# Side-chain preferences of a minibinder against bacterial cytidine deaminase

The target is a bacterial cytidine deaminase, an enzyme that converts cytidine to uridine. The site consists mainly of loops, which present aromatic and aliphatic side chains and exposed backbone, together with strand residues that contribute to an acidic patch.

Target sequence: MAESAPHFGESTSLSLYPAMTDVHSHASEIDPPSDEDVQRLIQAAISARDHAYAPHSHFYVGAALLTHDGRIVEGCNVENASYSLTQCAERTAVCTAVAGGYRMFHAVAIASIGGAMPCGACRQVLAEFGSDLYVYTIDVIDGDQQMRRLSELLPDAFSTSDIPKR

Starting sequence of the 67-residue helical binder: MSEEAEKFLEDKYEYLMEADDPQAAYAELYHALEERFGGLSDEIFDGYVEALERVMSLAVKVKRALQ

All structures and outcomes described here are computed predictions, without experimental confirmation.

Initially, helix 2 of the binder lies along one target loop: Gln23 and Tyr26 meet target Phe59, Ala27 meets target Ser57, Tyr30 rests on target His58, and His31 hydrogen-bonds to the backbone of target His56. Helix 3 covers target Ile113, Gly114, Ala116 and Ile141, while its Lys61 and Arg64 pair with target aspartates. Each variant is built on, and compared with, the best design so far.

## 1. His31→Leu/Glu53→Thr

Predicted affinity decreases sharply with His31→Leu/Glu53→Thr. Leucine cannot make histidine's hydrogen bond to the backbone of target His56, and only grazes that residue. Thr53 keeps target Ile113 and adds Ile141, so the lost bond is the more visible explanation, although neither mutation is isolated.

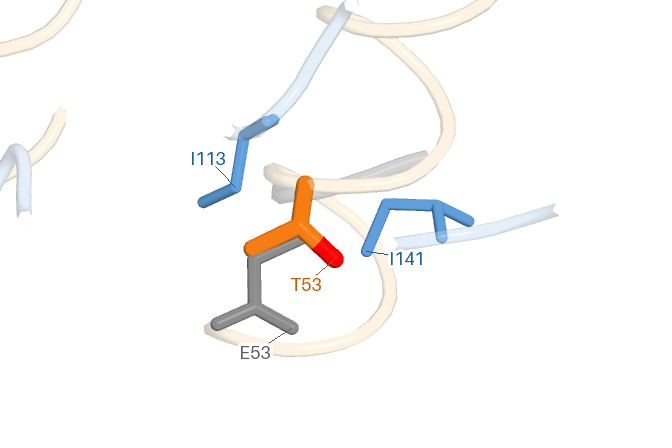
Glu53→Thr beside target Ile113 and Ile141, with the old side chain in gray, the new in orange and target residues in blue. Throughout, dashed lines are the polar contacts of just the one model drawn; a bond that most other predictions lack is treated as absent in the text.

## 2. Tyr30→Asn/Val60→Thr

Tyr30→Asn/Val60→Thr decreases predicted affinity. Position 30 still touches target His58, and position 60 still touches target Gly114 and Ala116. With the partners unchanged, the cost may come from putting more polar side chains on these surfaces.

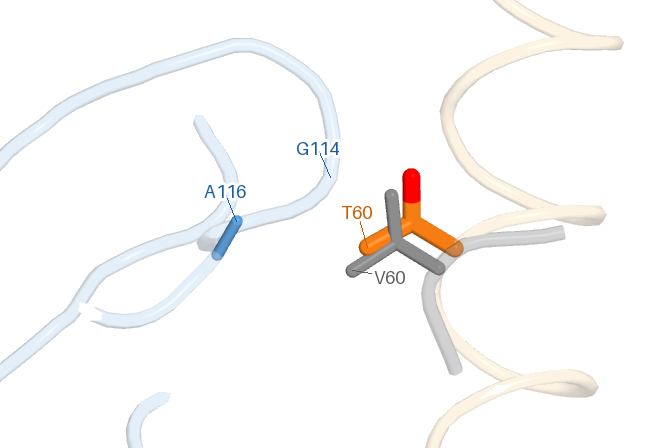
Val60→Thr beside target Gly114 and Ala116.

## 3. Tyr26→Ile/Tyr30→Gln

A large decrease in predicted affinity follows Tyr26→Ile/Tyr30→Gln. The rings that lay against target Phe59 and His58 are both gone, and the binder can no longer be placed reliably. This suggests that at least one ring matters.

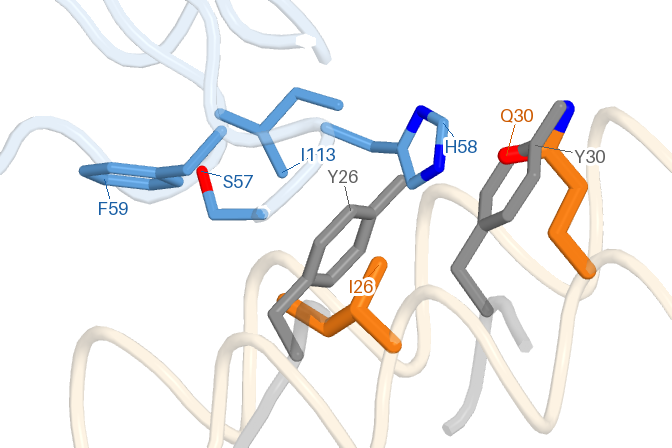
Tyr26→Ile/Tyr30→Gln with target Ser57, His58, Phe59 and Ile113.

## 4. Tyr26→Trp/Ala27→Ser

With Tyr26→Trp/Ala27→Ser, predicted affinity increases, and both mutations are carried forward. Tryptophan keeps the contact with target Phe59, reaches Ile113 and hydrogen-bonds to the backbone of His58. Its broad ring and NH donor seem suited to bridging the two loops. Ser27 stays against target Ser57, and its share of the gain is unresolved. Binder Glu53 also picks up target Ile141.

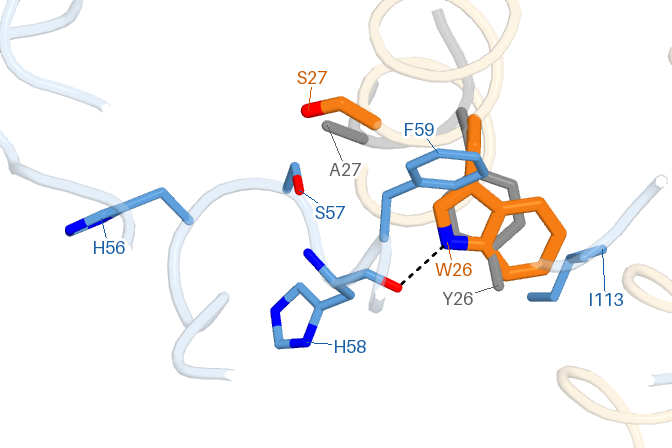
Tyr26→Trp/Ala27→Ser with target Ser57, His58, Phe59 and Ile113.

## 5. Pro22→Ile/Glu53→Val/Arg64→Asn

Pro22→Ile/Glu53→Val/Arg64→Asn greatly decreases predicted affinity. The short, neutral Asn64 loses the salt bridge to target Asp144 and the contact with Gln146. Val53 gives up target Ile113, and position 22 moves from target Ala116 to Phe59. Because the whole binder also shifts, the loss cannot be assigned to one mutation.

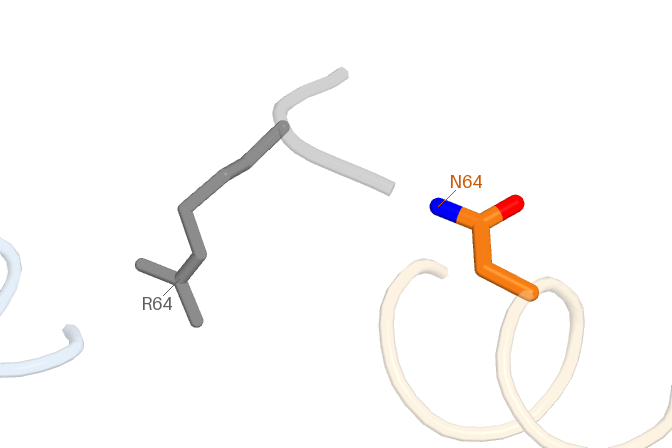
Arg64→Asn, with the old binder laid onto the new pose and no target residue near enough to draw.

## 6. Val60→Met

Predicted affinity increases with Val60→Met alone, and the mutation is kept. Valine touches only target Gly114 in the best design so far, whereas the longer, flexible methionine also reaches Ala116, plausibly fitting these small residues better. Binder Arg64 gains a hydrogen bond to the backbone of target Gly114. The improvement comes despite binder Gln23 losing a hydrogen bond to target Glu79, and binder Lys61 its salt bridge to target Asp139.

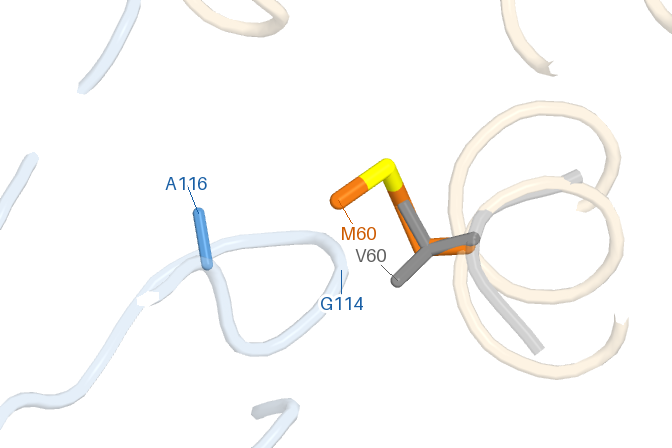
Val60→Met beside target Gly114 and Ala116.

## 7. Lys61→Arg/Arg64→Trp

For Lys61→Arg/Arg64→Trp, predicted affinity decreases. Arg61 keeps the salt bridge to target Asp142 and adds one to Asp144. Trp64, however, rests on target Met117, abandoning arginine's contacts with target Gly114, Asp144 and Gln146. The added charge pair apparently fails to compensate.

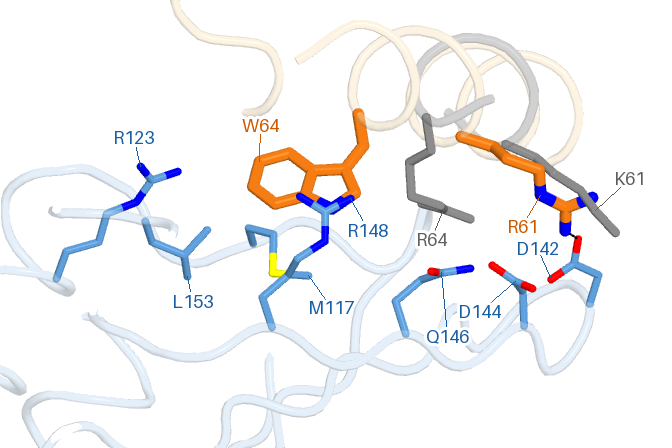
Lys61→Arg/Arg64→Trp with target Met117, Asp142, Asp144 and Gln146.

## 8. Gln23→Tyr/Trp26→His

Gln23→Tyr/Trp26→His decreases predicted affinity. Tyr23 spreads beyond target Phe59 to Ser57, Tyr83 and Glu79, hydrogen-bonding to the last. His26 preserves the backbone bond to target His58 but no longer reaches Ile113. The smaller ring may cost more than the new tyrosine contacts return.

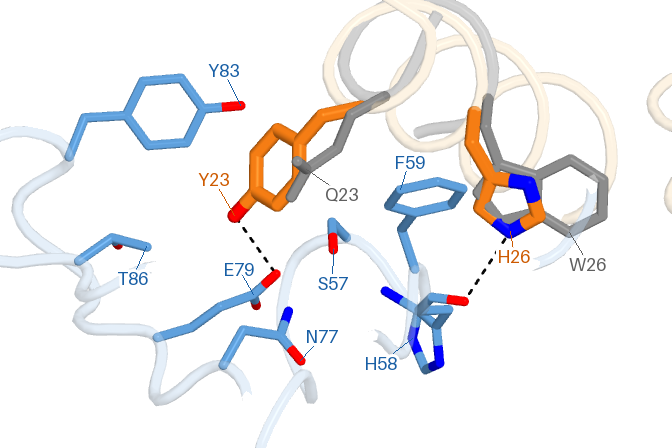
Gln23→Tyr/Trp26→His with target Ser57, His58, Phe59, Glu79 and Tyr83.

## 9. Trp26→Tyr/Arg36→Glu

Predicted affinity decreases under Trp26→Tyr/Arg36→Glu. Tyrosine retains target Phe59 but loses both Ile113 and the bond to the His58 backbone, while binder Ser27 gains a backbone bond to target Ser57. Position 36 has no lasting contact with the target, making the loss of tryptophan the likelier cause.

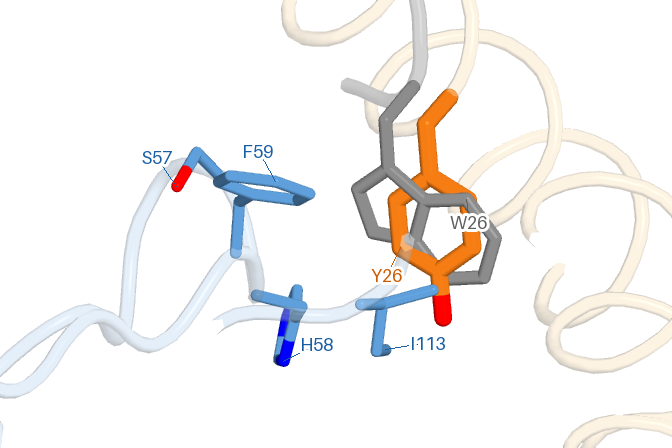
Trp26→Tyr with target Ser57, His58, Phe59 and Ile113.

## 10. Gln23→Val/Ser57→Asp

Gln23→Val/Ser57→Asp brings a steep decrease in predicted affinity, with no dependable bound arrangement. Binder Ser57 had hydrogen-bonded to target Asp139, so an aspartate here would probably be repelled. Valine may also disturb the contact of position 23 with target Phe59.

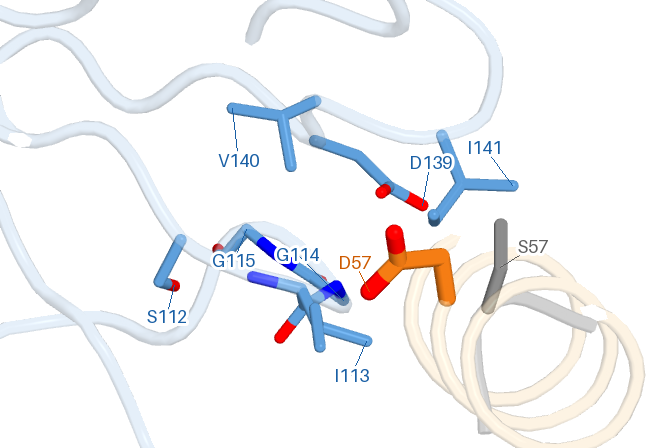
Ser57→Asp, laid onto the earlier design's pose, with target Ile113, Asp139 and Ile141.

## 11. Trp26→Ile/Glu53→Asp

With Trp26→Ile/Glu53→Asp, predicted affinity decreases greatly, and the binder's placement becomes uncertain. Isoleucine lacks the ring and donor that engaged target Phe59 and His58, while aspartate shortens a side chain that lay on target Ile113 and Ile141. Either could contribute.

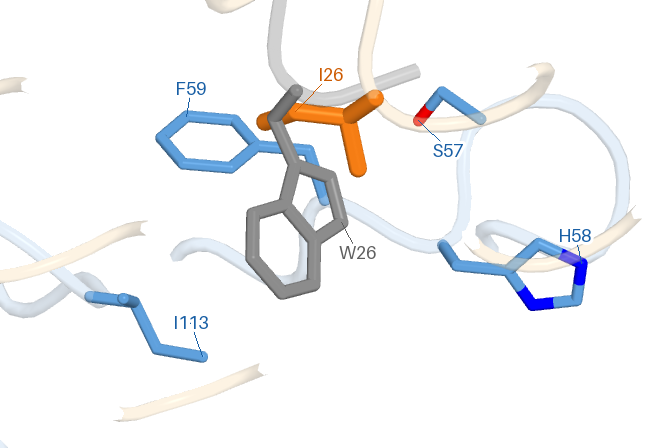
Trp26→Ile with target Ser57, His58, Phe59 and Ile113.

## 12. Trp26→Tyr/Gly47→Glu/Val62→Glu

Trp26→Tyr/Gly47→Glu/Val62→Glu decreases predicted affinity. Neither new glutamate engages the target consistently, and Tyr26 again loses target Ile113 and the His58 backbone bond. Seeing the outcome of variant 9 with different accompanying mutations strengthens the case for tryptophan.

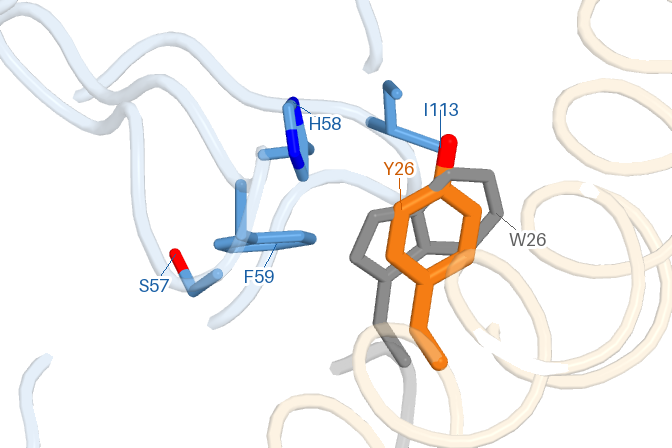
Trp26→Tyr beside target Ser57, His58, Phe59 and Ile113.

## 13. Lys12→Ala/Gly47→Glu/Met56→Tyr

Lys12→Ala/Gly47→Glu/Met56→Tyr increases predicted affinity, and all three mutations are retained. Met56 touches only target Ile113 at this stage, whereas tyrosine spans target Phe59, Ile113 and Gly114. Binder Trp26 adds a backbone bond to target Ser57, although Met60 and Arg64 lose target Ala116 and Gln146, respectively. Positions 12 and 47 make no persistent contact, so the new ring is the probable, though not isolated, source of the gain.

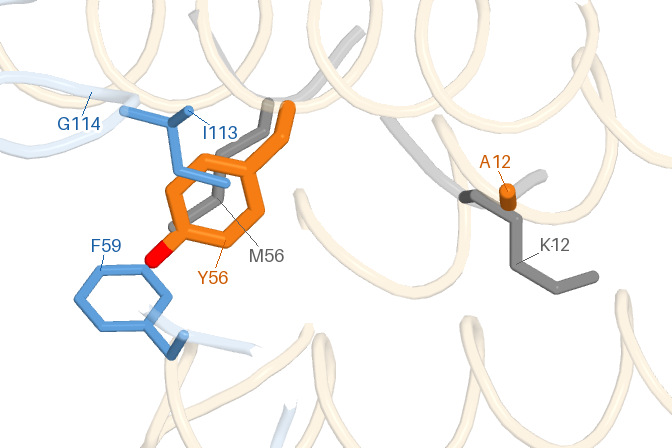
Met56→Tyr and Lys12→Ala, with target Phe59, Ile113 and Gly114.

## 14. Gln23→Trp/Trp26→Leu

Predicted affinity decreases sharply for Gln23→Trp/Trp26→Leu, and no trustworthy complex emerges. The leucine side chain cannot hydrogen-bond to the backbone of target Ser57 or His58. A tryptophan at position 23 does not rescue the variant, and might itself crowd target Phe59.

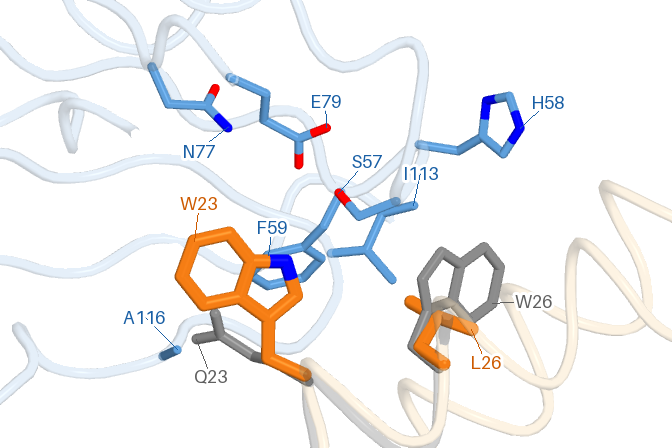
Gln23→Trp/Trp26→Leu with target Ser57, His58, Phe59, Glu79 and Ile113.

## 15. Arg54→Thr/Tyr56→Ile

A decrease in predicted affinity accompanies Arg54→Thr/Tyr56→Ile. Ile56 keeps target Ile113 but loses Phe59 and Gly114, although binder Met60 regains target Ala116. Position 54 only brushes target Ile141 in either form, which points to the missing ring as the main cost.

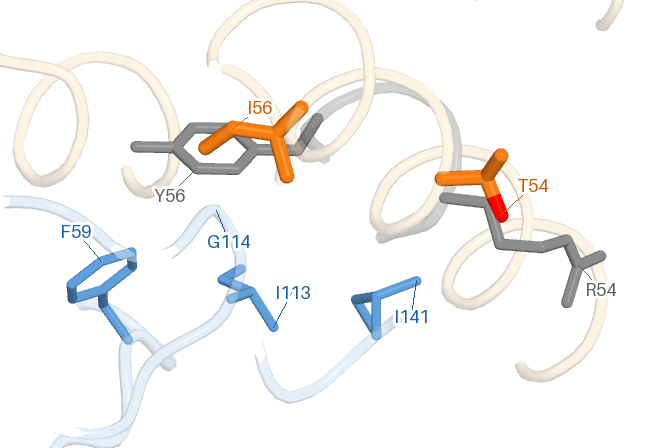
Arg54→Thr/Tyr56→Ile with target Phe59, Ile113, Gly114 and Ile141.

## 16. Tyr30→Phe

Tyr30→Phe leaves predicted affinity essentially unchanged, and tyrosine stays. Either ring rests on target His58, suggesting that the hydroxyl contributes little.

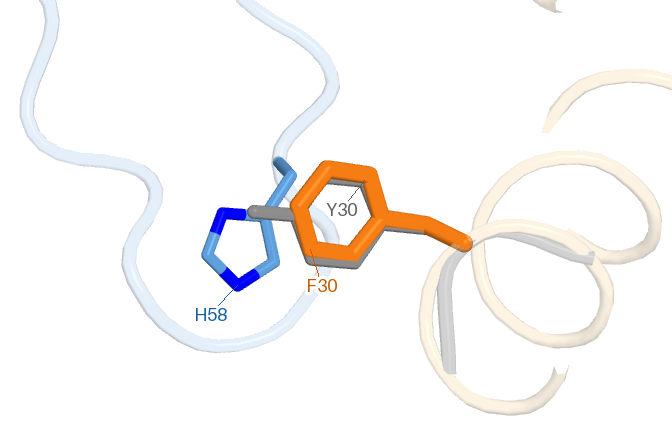
Tyr30→Phe beside target His58.

## 17. Gln23→Ser/Arg64→Glu

With Gln23→Ser/Arg64→Glu, predicted affinity decreases. Ser23 still touches target Phe59, but the charge reversal at position 64 removes the links to target Asp144 and Gly114. Glu64 pairs with target Arg148 instead, and binder Lys61 regains target Asp139, apparently without making up the difference.

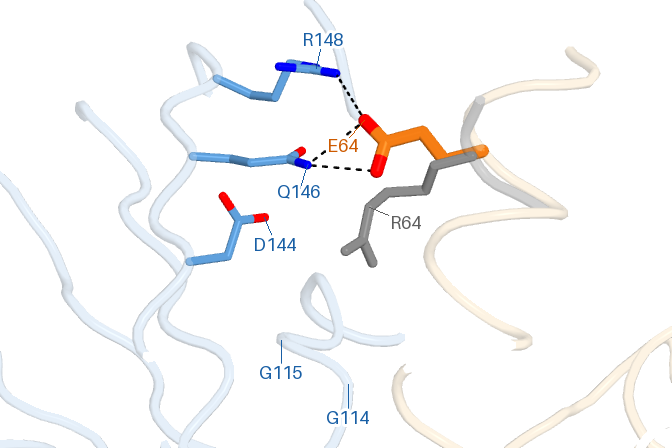
Arg64→Glu with target Gly114, Asp144, Gln146 and Arg148.

## The best design and what the target favors

The best design is variant 13, which carries Lys12→Ala/Tyr26→Trp/Ala27→Ser/Gly47→Glu/Met56→Tyr/Val60→Met. Its predicted affinity is far higher than that of the start, and its interface is modelled with confidence.

Final sequence: MSEEAEKFLEDAYEYLMEADDPQAAWSELYHALEERFGGLSDEIFDEYVEALERVYSLAMKVKRALQ

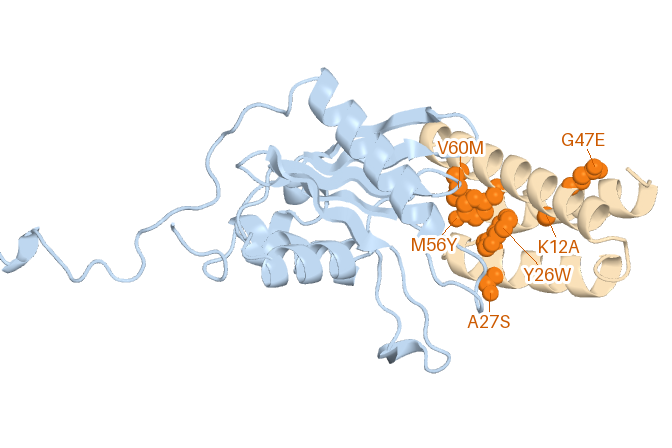
The final complex, with the target in pale blue, the binder in pale orange and side chains that differ from the start as orange spheres.

The predictions favor large aromatic residues at binder positions 26 and 56, each bridging target Phe59 and Ile113. Tryptophan at 26 also bonds to the loop backbone, and every variant replacing it fares worse, though always alongside other mutations. Methionine is preferred to valine at 60, beside target Gly114, and is the only gain isolated by a single mutation. Position 30 accepts tyrosine or phenylalanine against target His58.

Around this core, the predictions favor keeping the binder's polar contacts: His31 with the backbone of target His56, Ser57 with target Asp139, Lys61 with target Asp142, and Arg64 with target Asp144 and Gly114. Binder Glu53 supplies packing against target Ile113 and Ile141. On the evidence of combined mutations, the changes to avoid are aliphatic residues at 26, shorter side chains at 53, an acid at 57, and the loss of His31 or Arg64. Extra contacts at the periphery do not appear to repay a weakened bridge between the two loops.